User: What is the target, and where does the binder sit on it?

Expert: It is alpha-ribazole phosphatase from Bacteroidota, possibly just one domain of it. The site includes helical residues Trp86, Leu91, Met94, Asn95, Trp97, Met98 and Phe160, with nearby loops. All structures and binding outcomes here are predictions from modeled complexes, not measurements.

User: The target sequence is: MEIYLVRHTETVCEKGICYGQADVQIKPNYLSIFESIKNQIPKGAIVYSSSLKRCTILANYISSENYKTDSRLMEMNFGDWELKKWNDISLETMNPWMQDFVNVSVPNGESFIQLHKRVVSFLNDLKQSNSSNPVVIITHAGVIRSVLCQIYNLPLQDAFQYKVDFGEVKKIKL

The starting binder, a nanobody, is: DVQLQESGGGLVQAGGSLRLSCAASGSFLSYFQTGWWRQAPGKEREFVARIFFFGFTQLADSVKGRFTISIDSAENTLALQMNRLKPEDTAVYYCFAKGTKSYWGQGTQVTVSS

Folding the sequences together gives this model.
């Protein structure tokens, strides 16, 4: 099964702001970037999207409203840290997570292993669909890193070896 | 294994400056977190500064406004610029990187005389 992983385009958030499941908007003047992404997507592809608006706006553009949302494709829930500056988050709460982001949950949020479990659940359902058409997944950097760790059998601790740029399209096989 | 090596420590008078550097066998941009921790005699190792998520920074409250952390990607070095040093900054400074494991340098001594 051919899969095209697409990260949403750049958001309006200032550098250094933490966001995951906070429903932030993308920068204006995105249409030329959306066209470039659409040109990298095969015709007739089945389109899945994160339910967050920064992803669904792109999904709507490339699929002419013919896409499916799945909440398992949402970015990590950063809980109490959402929309704070990273530098303003208390060291007391942040240091344990920084020592083990895979297993330690953000306060009132997720750990990376929790994100990975919901992503793998989605991939298993996708596998069972046995689609002959290419699949496009419009999602977030954390989810893309999780998928790549699964496909390439990398430890989740090493997920940040994968650089994932805004608007990037990555082709993989499932 | 990642190998980390610190340099730039030494003796400096209060109010002075030092620049610590850390070389690594792998790219600093590939780690979830890189940074500096320090240990004064008789105290536990404490956080000083880190870089994470490809460039976000965090500093301990005790060093904000005095210290700056950066990565020189061309040289592949992690740097700690320490300004307006105080005797309380006297410690062994350790370079740190978090990948599959936690990796620590051997440490470099910084001594700030009054």
């Amino acid at each position: 099964m051919e899969i095209y992983l697409v990260r949403h385009t750049e958001t309006v958030c200032e550098k250094g702001i933490c966001y995951g499941q906070a429903d932030v908007q993308i920068k204006p003047n995105y249409l030329s970037i959306f066209e470039s992404i659409k040109n990298q997507i095969p015709k007739g592809a089945i389109v899945y999207s994160s339910s967050l608006k920064r992803c669904t706006i792109l999904a709507n553009y490339i699929s002419s409203e013919n896409y499916k949302t799945d909440s398992r494709l949402m970015e990590m829930n950063f809980g109490d840290w959402e929309l704070k500056k990273w530098n303003d988050i208390s060291l007391e709460t942040m240091n344990p997570w920084m020592q083990d982001f895979v297993n330690v949950s953000v306060p009132n949020g997720e750990s990376f292993i929790q994100l990975h479990k919901r992503v793998v659940s989605f991939l298993n359902d996708l596998k069972q669909s046995n689609s002959s058409n290419p699949v496009v997944i419009i999602t977030h950097a954390g989810v893309i890193r999780s998928v790549l760790c699964q496909i390439y059998n990398l430890p989740l601790q090493d997920a940040f070896q994968y650089k994932v740029d805004f608007g990037e399209v990555k082709k993989i096989k499932l | 294994d990642v190998q980390l090596q610190e340099s730039g420590g030494g003796l400096v008078q209060a109010g002075g400056s030092l620049r610590l550097s850390c070389a690594a066998s792998g790219s600093f941009l590939s780690y979830f977190q890189t940074g500096w921790w320090r240990q004064a005699p008789g105290k536990e190792r404490e956080f000083v500064a880190r870089i994470f998520f490809f460039g976000f920074t965090q500093l301990a409250d005790s060093v904000k406004g005095r210290f700056t952390i950066s990565i020189d990607s061309a040289e592949n070095t992690l740097a700690l610029q320490m300004n307006r040093l105080k005797p309380e900054d006297t410690a062994v400074y350790y370079c740190f990187a978090k990948g599959t494991k936690s990796y620590w340098g051997q440490g470099t001594q910084v001594t700030v005389s009054s």

Numbering is sequential along each chain. Substitutions are in the binder, and each trial is compared with the reference, the best design so far. What comes of asparagine in place of Phe53 and serine in place of Phe54?

Expert: The design ranks worse. These CDR2 rings originally lie against the target's Phe160, with Phe53 also reaching Trp86 and Trp97. Small polar groups probably cover that aromatic surface poorly, but the variant has no reliable pose to show this.

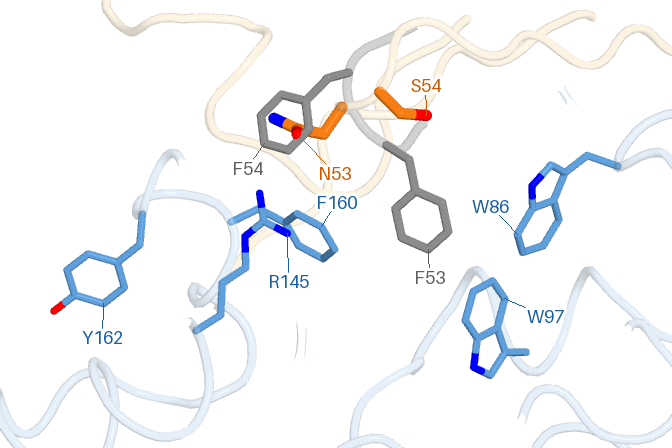
Asn53 and Ser54 near target Trp86, Trp97 and Phe160, with old side chains gray, new ones orange and target residues blue. These views use one predicted model apiece and draw its polar contacts as dashes; the discussion ignores those that don't recur across predictions.

User: And tryptophan in place of Phe52, with glycine in place of Phe56?

Expert: It ranks far lower. In CDR2, Phe52 meets the target's Trp86, Met94 and Met98, while Phe56 meets Gly16 and Trp86. Enlarging one ring and deleting the other may spoil the fit, though the new pose is too uncertain to interpret.

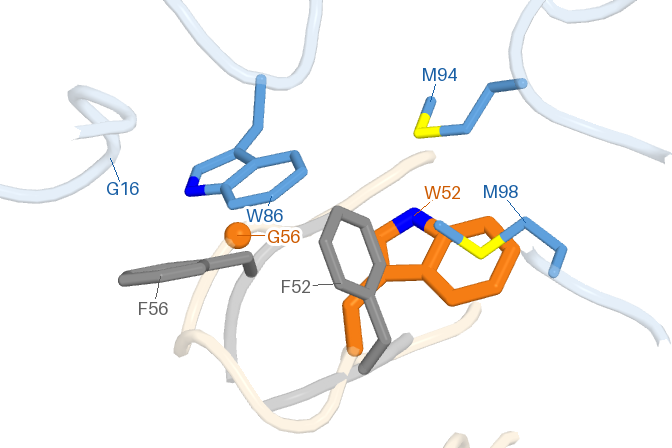
Trp52 and Gly56 with target Gly16, Trp86, Met94 and Met98.

User: What about isoleucine in place of Phe56 and serine in place of Thr100?

Expert: The pair is predicted to boost binding and becomes the reference. Ile56 keeps hydrophobic contact with the target's Trp86 but leaves Gly16, and Ser100 in CDR3 preserves the hydrogen bonds to target Asp158. Elsewhere, binder Ser30, Phe54 and Lys98 gain contact with target Gln161, Arg145 and Gln99, respectively. Neither substitution can be credited alone.

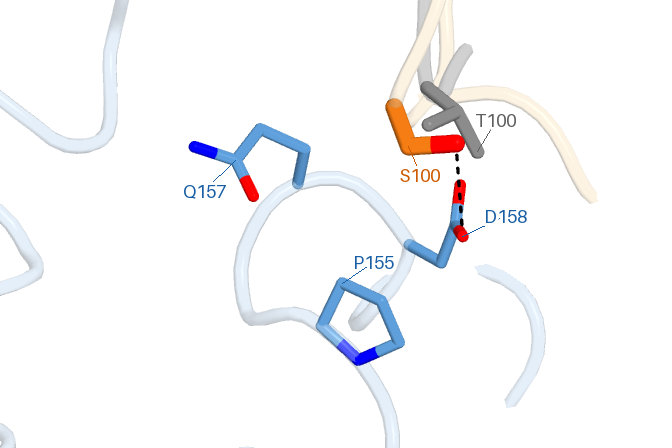
Ser100 with target Pro155, Gln157 and Asp158.

User: How does lysine in place of Tyr31 fare, with leucine in place of Phe52?

Expert: This ranks worse. Tyr31 in CDR1 only grazes the target's Phe160, and lysine finds no lasting partner. Leu52 retains target Met98 but loses Trp86 and Met94, plausibly the greater cost, since leucine lacks the ring's broad face.

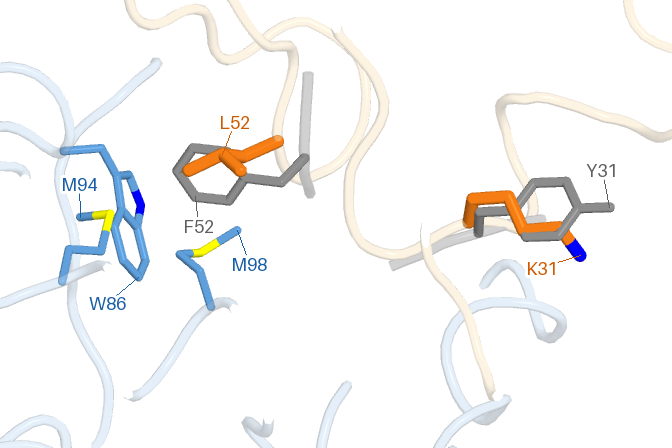
The Leu52 and Lys31 variant with target Trp86, Met94 and Met98.

User: Suppose there is methionine in place of Phe52 and leucine in place of Phe53?

Expert: Predicted binding diminishes. Met52 likewise holds only the target's Met98, while Leu53 trades Trp86 for Phe101. The binder shifts, and its Gln33 loses a hydrogen bond to the target's Met98 backbone. Staying hydrophobic is apparently not enough.

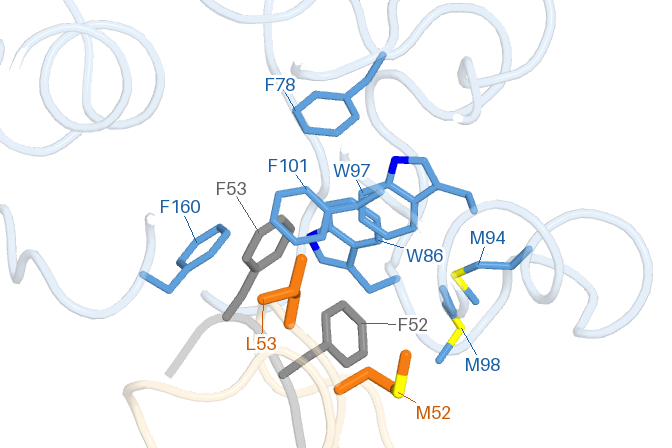
Met52 and Leu53 with target Trp86, Met94, Trp97, Met98, Phe101 and Phe160.

User: What follows from methionine in place of Ile56 and arginine in place of Lys98?

Expert: The ranking is far worse. Met56 leaves the target's Trp86 for Asn87, Leu91 and Met94, and Arg98 in CDR3 loses target Gln99 despite keeping the charge. The binder repositions, separating its Gln33 from target Met98 and its framework Phe47 from Leu91. The new contacts seem not to compensate.

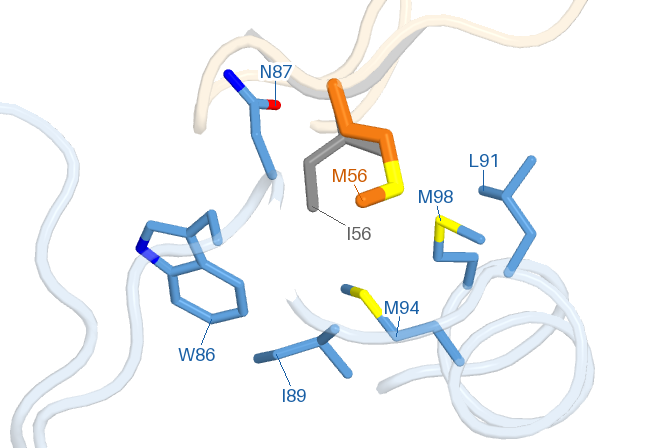
Met56 with target Trp86, Asn87, Leu91 and Met94, the old binder overlaid on the new pose.

User: And tyrosine in place of Gln33, plus lysine in place of Arg50?

Expert: They are predicted to diminish binding sharply. Gln33 in CDR1 and Arg50 in CDR2 flank the target's Met98, hydrogen bonding to its backbone and to Asn95, respectively. Tyr33 merely brushes Met98, and Lys50, shorter and without arginine's guanidinium group, makes no stable contact. The pose moves, pulling binder Phe52 off target Trp86 and Met94.

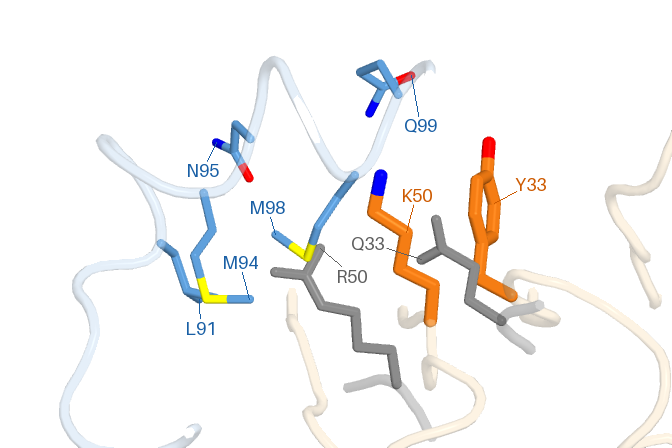
Tyr33 and Lys50 with target Met94, Asn95 and Met98.

User: What happens with arginine in place of Phe32 and tyrosine in place of Arg50?

Expert: The design ranks lower. Phe32 in CDR1 nestles among the target's Trp97, Met98, Phe101 and Phe160. Arg32 keeps only Phe160 and adds a hydrogen bond to the Gln99 backbone. Tyr50 gives up target Asn95 and Met98 for Leu91, and the pose shifts. A charge probably suits Phe32's oily surroundings poorly, though either substitution could be responsible.

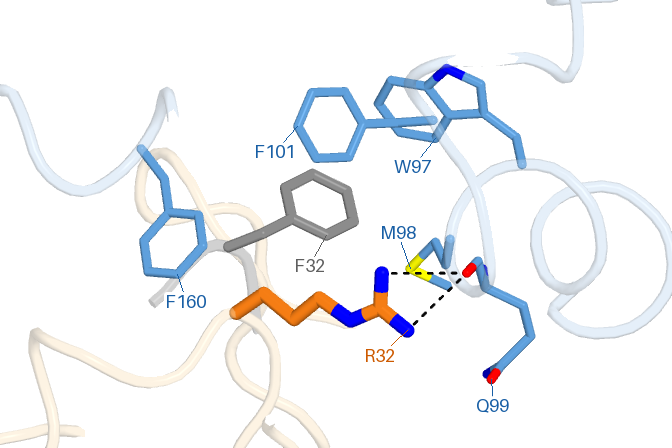
Arg32 with target Trp97, Met98, Gln99, Phe101 and Phe160.

User: What does aspartate in place of Gly55 do?

Expert: It ranks higher and becomes the reference. Glycine at this CDR2 position has no persistent target contact, whereas aspartate rests against the target's Lys15 and forms a salt bridge. With no other substitution present, that charge pairing is the likely explanation.

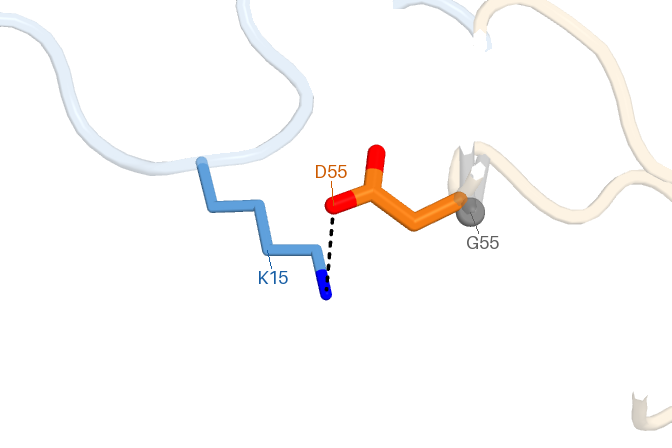
Asp55 with target Lys15.

User: How about tyrosine in place of Ile56?

Expert: Tyrosine is predicted to diminish binding. It keeps the target's Trp86 and adds Gly16, as the original phenylalanine did, but binder Thr57 loses the backbone hydrogen bond it makes to target Asn87 in the reference. The ring may displace its neighbor.

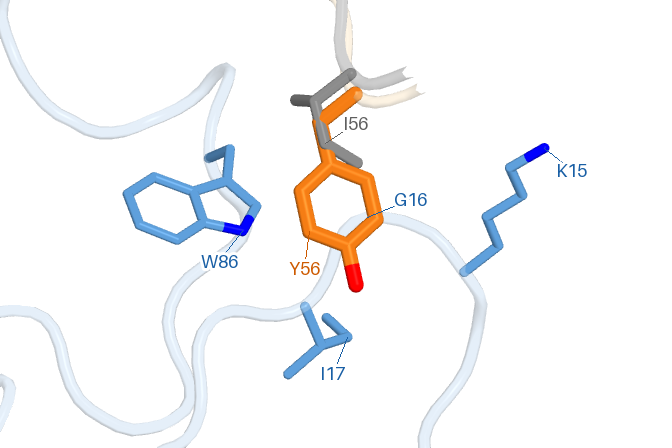
Tyr56 with target Lys15, Gly16, Ile17 and Trp86.

User: And leucine in place of Phe32, alongside arginine in place of Gln33?

Expert: Together they rank worse. Arg33 preserves the hydrogen bond to the target's Met98 backbone and reaches Phe101, but Leu32 loses steady contact with the target altogether. Other contacts rearrange, yet vacating that aromatic cluster looks like the main cost.

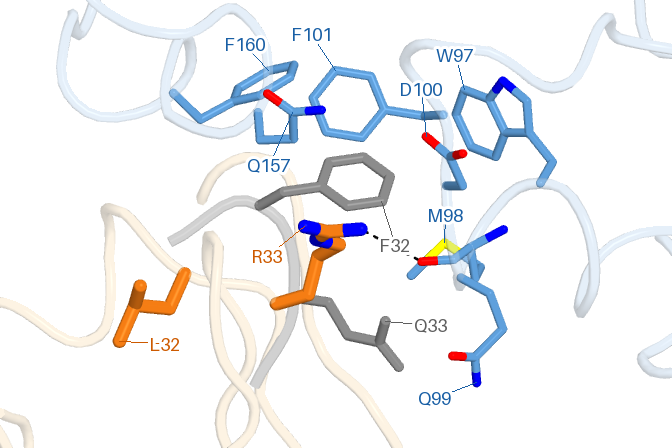
Leu32 and Arg33 with target Trp97, Met98, Phe101 and Phe160.

User: What about tryptophan in place of Phe52 by itself?

Expert: It ranks far worse. Like leucine and methionine, tryptophan retains the target's Met98 but loses Trp86 and Met94. This position seems to need phenylalanine's particular shape, which a larger ring does not reproduce.

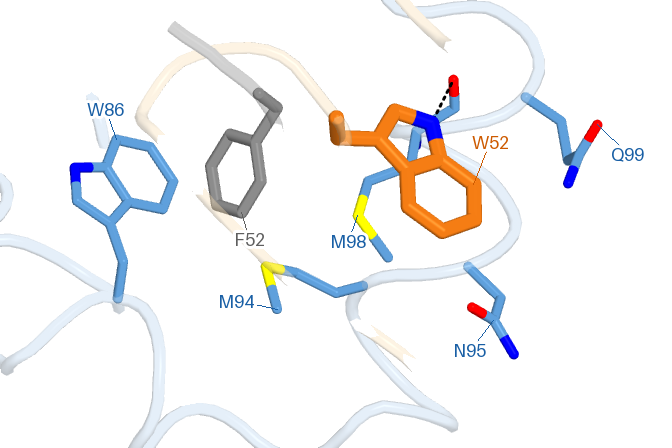
Trp52 with target Trp86, Met94 and Met98.

User: And leucine in place of Gln33?

Expert: That ranks lower. Leucine's side chain cannot hydrogen bond to the target's Met98 backbone and scarcely reaches that residue, so it seems to offer nothing in exchange. Binder Phe54 also loses its contact with target Lys163.

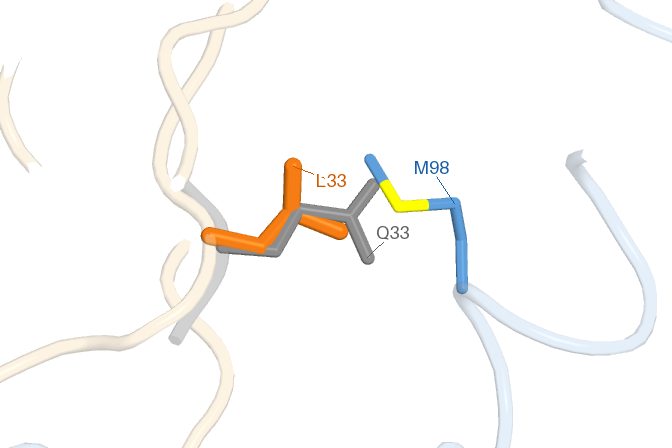
Leu33 with target Met98.

User: How does asparagine in place of Leu29 do, with leucine in place of Phe53?

Expert: The ranking is about the same, so the reference stays. Either residue at CDR1 position 29 only skims the target's Phe160. Leu53 keeps target Trp86 and Phe160 while losing Phe78 and Trp97. This tolerance hints that Met52 is the costlier half of the earlier pair containing Leu53.

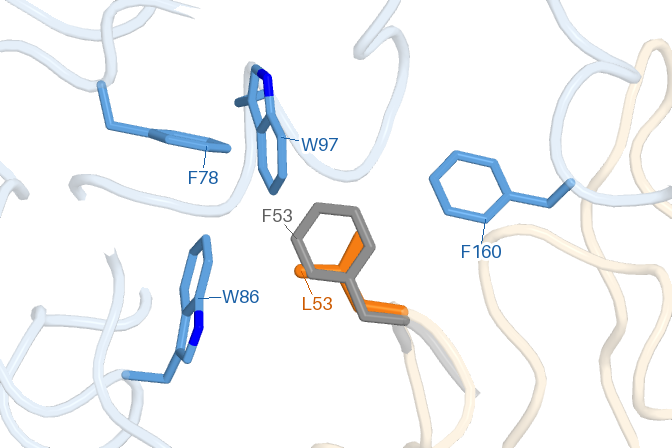
Leu53 with target Phe78, Trp86, Trp97 and Phe160.

User: What of phenylalanine in place of Gln33 and glutamate in place of Phe54?

Expert: They are predicted to boost binding, and both are kept. Phe33 gives up the hydrogen bond but, unlike leucine or tyrosine, stays well seated against the target's Met98. Glu54 exchanges packing against target Arg145, Phe160 and Lys163 for a salt bridge with Lys163. Binder Lys98 also gains a hydrogen bond to the target's Gln99 backbone. Charge pairing plausibly helps, but neither substitution is tested alone.

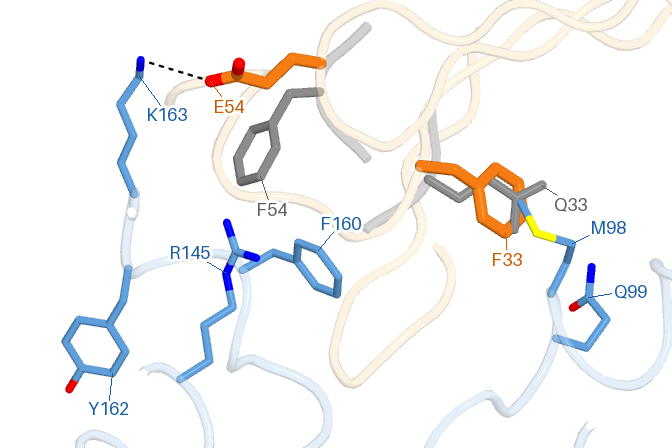
Phe33 and Glu54 with target Met98, Arg145, Phe160 and Lys163.

User: Which design is best overall?

Expert: This last one, carrying Phe33, Glu54, Asp55, Ile56 and Ser100. It ranks far higher than the start and has a confidently predicted interface.

Its sequence is: DVQLQESGGGLVQAGGSLRLSCAASGSFLSYFFTGWWRQAPGKEREFVARIFFEDITQLADSVKGRFTISIDSAENTLALQMNRLKPEDTAVYYCFAKGSKSYWGQGTQVTVSS

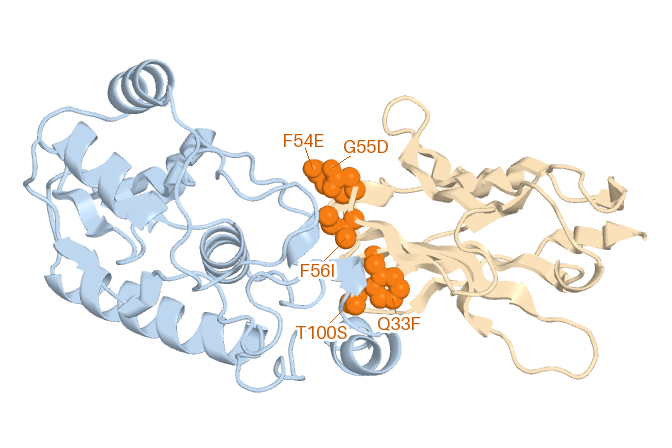
The final complex, with the target pale blue, the binder pale orange and side chains differing from the start as orange spheres.

User: So what does this target want from a binder?

Expert: The predictions favor a closely fitted hydrophobic core with acidic residues beside it. Keep binder Phe32 against the target's Trp97, Met98, Phe101 and Phe160, and Phe52 against Trp86, Met94 and Met98. Binder position 53 appears to accept phenylalanine or leucine, and isoleucine suits 56, both against target Trp86. Position 33 seems to need firm contact with target Met98, from glutamine or phenylalanine.

For polar contacts, they favor binder Asp55 facing target Lys15 and, less certainly, Glu54 facing Lys163. Retain the hydrogen bonds from binder Arg50 to target Asn95 and from Ser100 to Asp158.

Avoid tryptophan at binder position 52, leucine at 33 and tyrosine at 56, each of which ranks lower on its own. Replacing Phe32 or Arg50, or putting an aliphatic residue at 52, also looks unfavorable, though that evidence comes from paired substitutions.